# Shaping a minibinder for Defense protein 3

The target is Defense protein 3 from the moth Lonomia obliqua. The site combines strands and loops, with many nonpolar side chains and a few charged ones. The binder is a 72-residue miniprotein with three helices.

Target sequence: DAHGAVTLNTDGTSGAVVKVPIAGSDKNIVSAIGSVDLTDRLKVGAATAGLAIDNVNGHGASITDTHIPGFGDKLTAAGKINLIHNDNHDLTANAFATRNMPSIPLVPDFNTVGGGIDYMFKDKIGASASVAHTDLINRNDYSLGGKLNLFKTPDTSVDFNAGWKKFDTPVINSNWEPNFGFSLSKYF

Starting binder: MALSQAERDFIEILVFELAKRYGIDDPAEIREAYEESLDGLEAWKERNGPDSSAEDLLDAVDRIVRRFARRQ

Co-folded model of the target and the binder:
Amino acid sequence: DAHGAVTLNTDGTSGAVVKVPIAGSDKNIVSAIGSVDLTDRLKVGAATAGLAIDNVNGHGASITDTHIPGFGDKLTAAGKINLIHNDNHDLTANAFATRNMPSIPLVPDFNTVGGGIDYMFKDKIGASASVAHTDLINRNDYSLGGKLNLFKTPDTSVDFNAGWKKFDTPVINSNWEPNFGFSLSKYF
Amino acid sequence: MALSQAERDFIEILVFELAKRYGIDDPAEIREAYEESLDGLEAWKERNGPDSSAEDLLDAVDRIVRRFARRQ
């Protein structure tokens, strides 16, 4: 089952993702993943490619590379476990580790690790929370998210997304920064 | 033109490394240099478009952080 989505954010940025099965059994499906994030000027801000494996019970793992023009690359390994899946509730835990490989002179490679939870109520209302730690500068990142399904057919959905992010280091602390957007998803 | 989160992360690391190189150790000055670097790069991209090389980014941030070195 191939899947694609397009997201348009209120700050003018956008993105697209595709996930295409390339191999599998009745229990596990291996897919190729590609995505792009675009700036408000419709230029590539980040591009990602990789592989994922997904189990029928909602567990999975992936390895991806993200290229950030002018800045460098990030290699990420991630995993997820579906903790609750019933008629009303879907709860998933995830974790990841990233090797950041900047192309900027004077900036060394560095690692980020993190994890979070994703919850959906009846495929209608979602919430998420995550944390990450970057070792080089002792930085913690915090994210909260919300999702509301606006329209759904058997092969298409439209969702409203809200997110809030902040970070802390010993030297710099941000405020919570909001982001809002809409996603159109299609299954083939 | 807004910077992506990935771009902001790399700029933070760059500012910390340049601050270390120039002997800037006051947390308030490092924070100001970082915030000014973000603003400067957003303005620079607005004027010059989206294609910047790693060398251009280093030069731009370096000019900004260097101004804070005179605190000594």

All structures here are models, so every effect on binding is a prediction rather than a measurement. Each round makes one or more replacements in the parent sequence, meaning the best binder so far, and is judged against it.

## Round 1: Ala54Gly

Q: What does Ala54Gly, which removes a methyl group from helix 3, do?

A: It is expected to enhance affinity and is carried forward. Alanine rests against target Ile104, whereas glycine only grazes target Gly70, Ser103, Ile104 and Pro105. Binder Leu57 now reaches Ile104 instead. Losing the side chain may let the helix settle more comfortably against these loops.

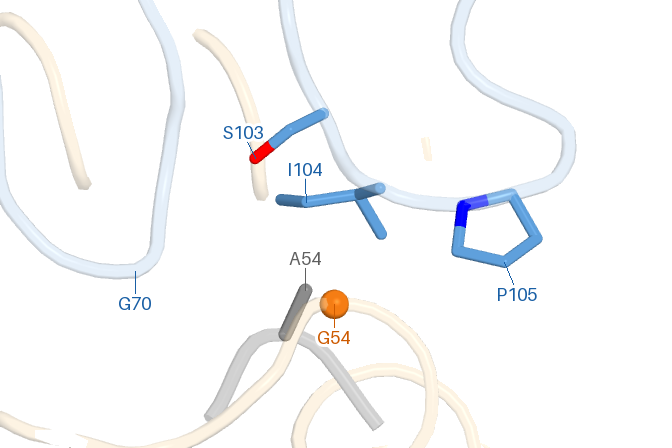
Ala54Gly, with the old residue in gray, the new in orange, and target Gly70, Ser103, Ile104 and Pro105 in blue. The close-ups each come from a single predicted structure, whose polar contacts are dashed; the discussion ignores those that don't recur across predictions.

## Round 2: Glu12Val

Q: How does Glu12Val, exchanging an acid for a small nonpolar residue in helix 1, fare?

A: This replacement is expected to enhance affinity greatly, and it joins the parent sequence. Glutamate forms a salt bridge with target Arg139 but also lies against target Ile137 and Ile172. Valine gives up the bridge and meets target Ile137 and Phe167. Holding a charge among these nonpolar residues probably costs more than the bridge repays.

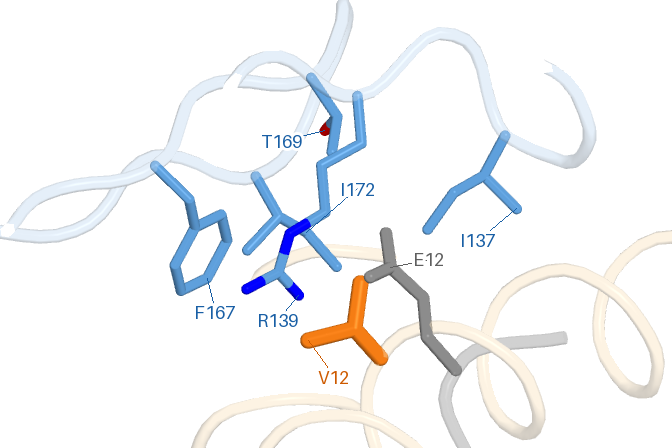
Glu12Val beside target Ile137, Arg139, Phe167 and Ile172.

## Round 3: Ala6Pro

Q: What follows from Ala6Pro, early in helix 1?

A: Affinity is expected to stay about the same, so alanine remains. Proline leans on target Ile68, which alanine only skims, but the closer contact brings no evident benefit. Helices often accept proline near their start, which may explain the tolerance.

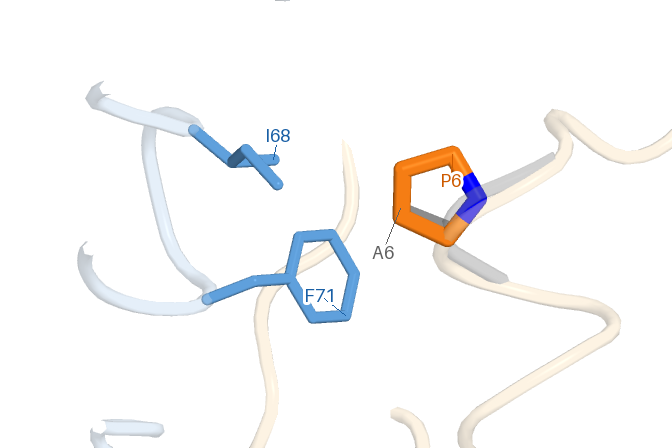
Ala6Pro with target Ile68 and Phe71.

## Round 4: Phe10Ala

Q: What happens when Phe10Ala removes an aromatic ring from helix 1?

A: The change is expected to reduce affinity slightly and is set aside. Phenylalanine lies among target Phe71, Pro102, Ile104 and Phe110, while alanine reaches only Phe71. Covering less of this nonpolar patch plausibly accounts for the small penalty.

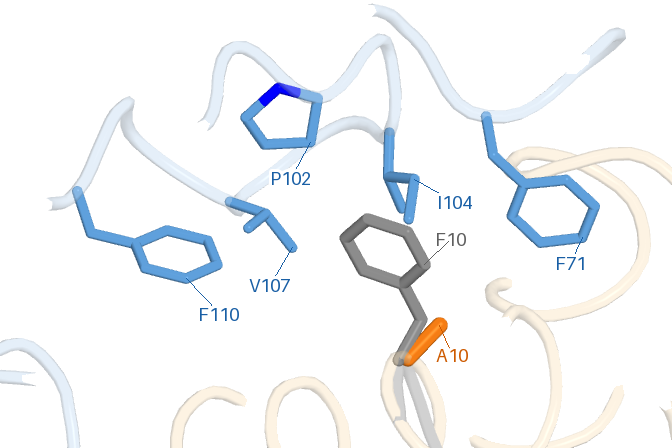
Phe10Ala among target Phe71, Pro102, Ile104 and Phe110.

## Round 5: Phe10Thr

Q: And what of Phe10Thr at the same position?

A: Expected affinity is essentially unchanged, and the parent sequence keeps phenylalanine. Threonine retains contact with target Phe71 and Ile104, though not Pro102 or Phe110. Read alongside alanine, this suggests that a branched side chain reaching Ile104 can stand in for the ring.

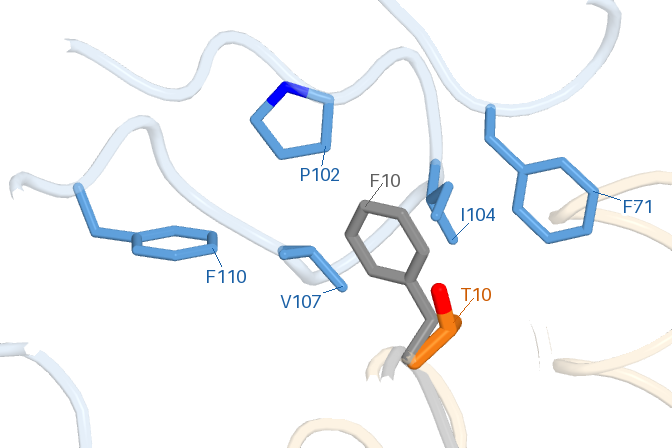
Phe10Thr among target Phe71, Pro102, Ile104 and Phe110.

## Round 6: Val12Thr

Q: How does Val12Thr, swapping a methyl for a hydroxyl in helix 1, compare?

A: It is expected to leave affinity much as it is, so valine stays. Threonine keeps the contact with target Phe167 but loses Ile137. Since these similarly shaped residues perform alike, the gain in round 2 may owe more to being compact and uncharged than to being strictly nonpolar.

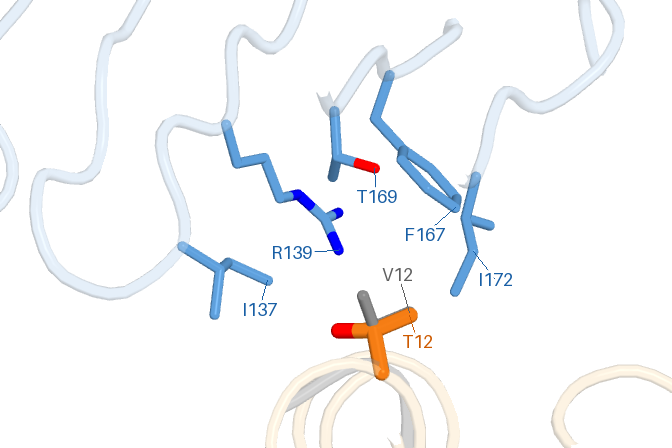
Val12Thr near target Ile137, Arg139 and Phe167.

## Round 7: Ala2Lys/Glu17Leu/Ser53Thr

Q: What comes of Ala2Lys/Glu17Leu/Ser53Thr, in the opening loop, helix 1 and the loop before helix 3, respectively?

A: Together they are expected to enhance affinity slightly, and all are kept. Alanine only brushes target Asp40, whereas lysine forms a salt bridge with target Asp11. Leucine settles against target Leu106 and Val107, a nonpolar stretch that glutamate hardly engages. Threonine touches target Gly70, as serine does. Charge pairing and nonpolar burial could both help, but their contributions cannot be separated.

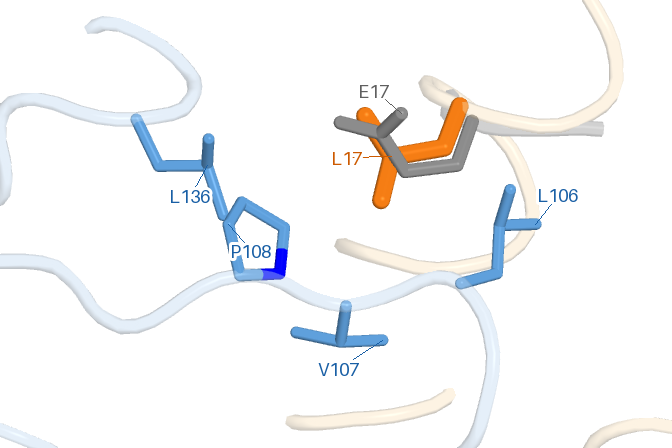
Glu17Leu with target Leu106, Val107, Pro108 and Leu136.

## Round 8: Thr53Leu

Q: What is the effect of Thr53Leu, just before helix 3?

A: Leucine is expected to reduce affinity, so threonine is retained. Threonine sits against target Gly70, but leucine finds no lasting partner, and a backbone hydrogen bond that the parent sequence makes between binder Gly54 and target Gly70 disappears. Serine and threonine often cap the start of a helix, so a small polar residue may hold this junction in position.

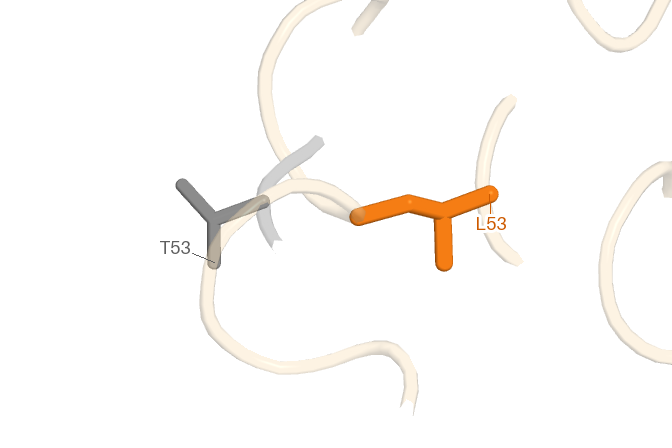
Thr53Leu, with the old binder overlaid on the new pose and no target residue near enough to draw.

## Round 9: Lys2Arg

Q: Does Lys2Arg, trading one positive side chain for another in the opening loop, matter?

A: No appreciable shift in affinity is expected, and lysine stays. The salt bridge to target Asp11 gives way to packing and a hydrogen bond with that residue's backbone. The two arrangements seem to be worth about the same.

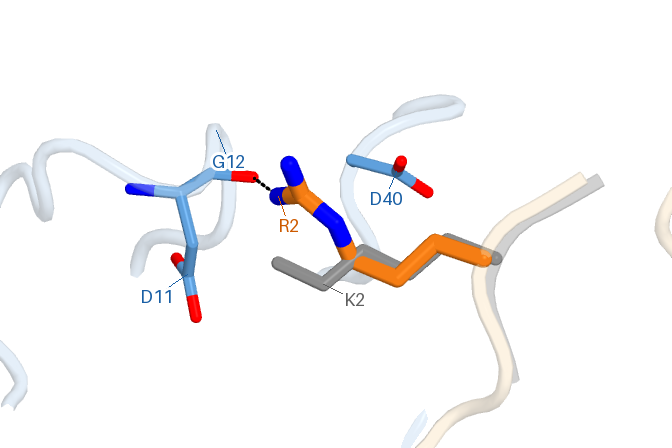
Lys2Arg near target Asp11, Gly12 and Asp40.

## Round 10: Arg31Trp/Gly54Asn

Q: How does the binder respond to Arg31Trp/Gly54Asn, in helices 2 and 3?

A: The pair is expected to reduce affinity sharply and is dropped. Tryptophan contacts target Ile172 and Ser174 but lacks arginine's hydrogen bond to the backbone of target Val171. Asparagine forms hydrogen bonds with target Ser103, while the backbone bond to target Gly70 is lost. Binder Phe10, Val12 and Ile13 also lose nonpolar contacts. The added bulk may shift helix 1 on the target, though neither replacement can be blamed alone.

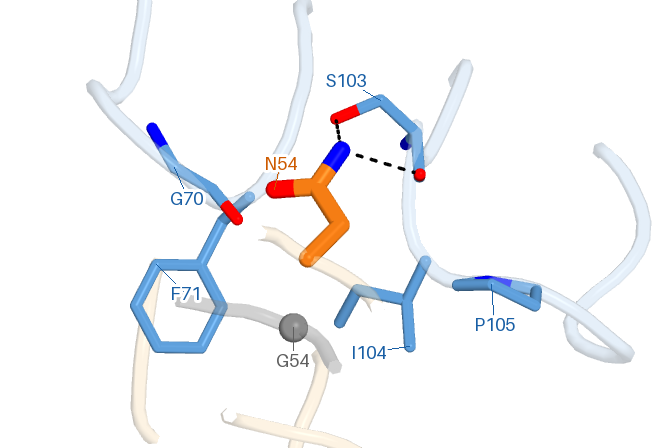
Gly54Asn beside target Gly70, Phe71, Ser103, Ile104 and Pro105.

## Round 11: Glu7Ile/Leu18Val

Q: What does Glu7Ile/Leu18Val, placing beta-branched residues in helix 1, bring about?

A: This combination is expected to reduce affinity and is not adopted. Isoleucine meets target Phe71 just as glutamate does, while the shorter valine nearly loses leucine's contact with target Leu106. The salt bridge from binder Asp51 to target Lys43 also goes. Lost contacts or the lower helix propensity of both new residues could be responsible.

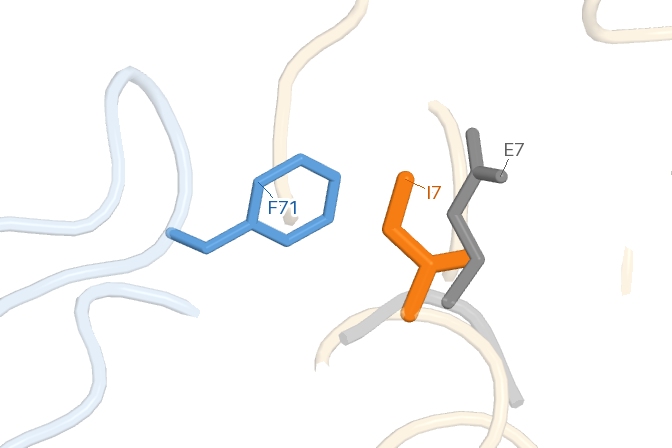
Glu7Ile next to target Phe71.

## Round 12: Arg31Glu/Asp51Gly

Q: Where does Arg31Glu/Asp51Gly, altering charges in helix 2 and the following loop, lead?

A: A slight reduction in affinity is expected, so the parent sequence stands. Glutamate scarcely reaches target Val171 and cannot donate arginine's hydrogen bond to its backbone. Glycine forfeits the salt bridge to target Lys43 and has no stable contact. Either loss may contribute.

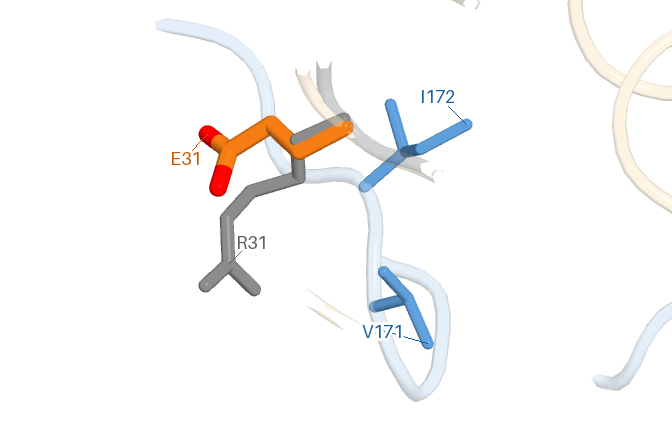
Arg31Glu with target Val171 and Ile172.

## Round 13: Tyr34Ile

Q: What results from Tyr34Ile, an aromatic-to-aliphatic replacement in helix 2?

A: It is expected to reduce affinity greatly, and tyrosine is kept. Both residues touch target Ile172, so the local contacts do not explain the drop. Elsewhere, binder Val12 parts from target Ile137 and Phe167, and binder Ile13 from target Val107, hinting that tyrosine helps position helix 1.

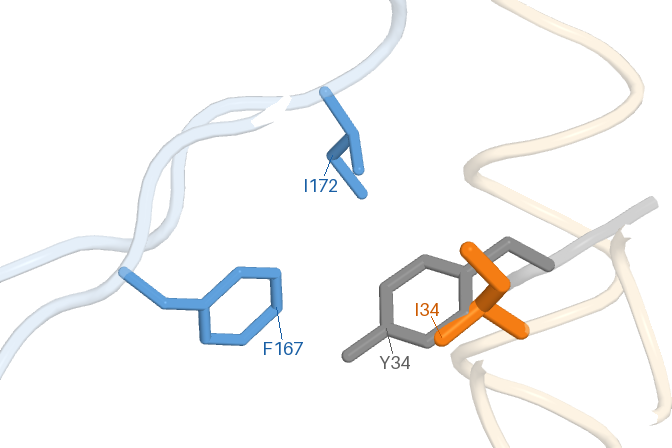
Tyr34Ile near target Phe167 and Ile172.

## Round 14: Phe16Ile/Leu58Phe

Q: How does Phe16Ile/Leu58Phe, removing a ring from helix 1 and adding one to helix 3, turn out?

A: These replacements are expected to enhance affinity slightly, and both are carried forward. Isoleucine preserves the contacts with target Ile137, Thr169, Val171 and Ile172. The new phenylalanine keeps leucine's contact with target Pro105 and extends to Leu106. Broader coverage of that loop may help, although neither change is tested alone.

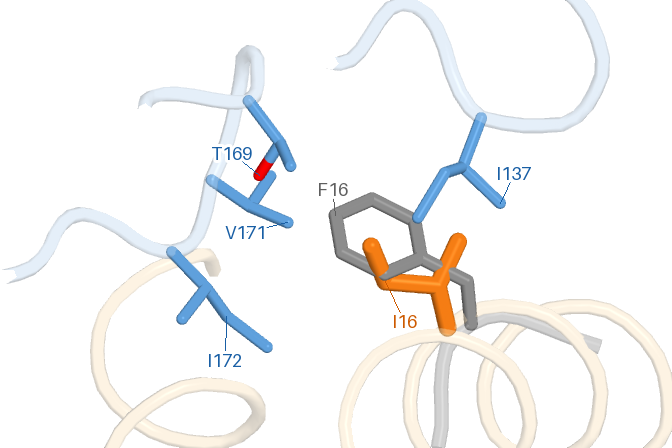
Phe16Ile among target Ile137, Thr169, Val171 and Ile172.

## What this target wants from a binder

The best design carries Ala2Lys/Glu12Val/Phe16Ile/Glu17Leu/Ser53Thr/Ala54Gly/Leu58Phe. Its interface is modeled with confidence, and its expected affinity is far above that of the start.

Final binder: MKLSQAERDFIVILVILLAKRYGIDDPAEIREAYEESLDGLEAWKERNGPDSTGEDLFDAVDRIVRRFARRQ

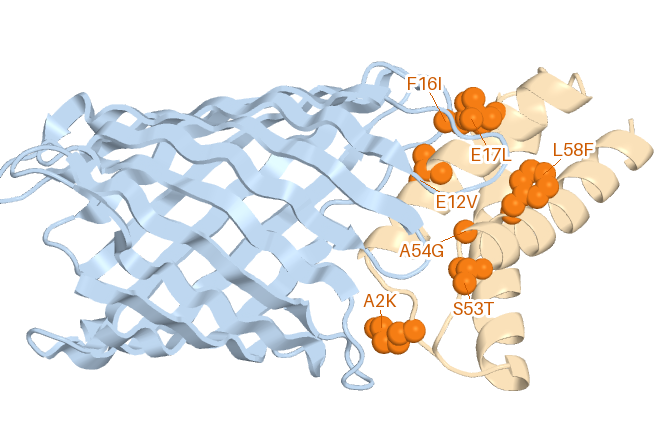
The final complex, with the target pale blue, the binder pale orange and the side chains that differ from the start as orange spheres.

The predictions favor a largely nonpolar face on helix 1. Binder Phe10, Ile13, Leu14, Leu17 and Leu18 cover the target surface around Phe71, Ile104, Leu106, Val107 and Phe110, with threonine tolerated at position 10. Binder position 12 suits a compact, uncharged residue, and position 16 a sizeable hydrophobe facing target Ile137, Val171 and Ile172. In helix 2, the models favor keeping Tyr34 beside target Ile172 and, less certainly, Arg31 bonded to the backbone of target Val171.

At the start of helix 3, they favor a small polar residue at 53 and glycine at 54, close to target Gly70, followed by a large hydrophobe at 58 against target Pro105. Salt bridges from binder Asp9 and Asp51 to target Arg139 and Lys43, respectively, round out the modeled interface. The predictions argue against glutamate at 12, isoleucine at 34, leucine at 53, a side chain at 54 and, more mildly, alanine at 10.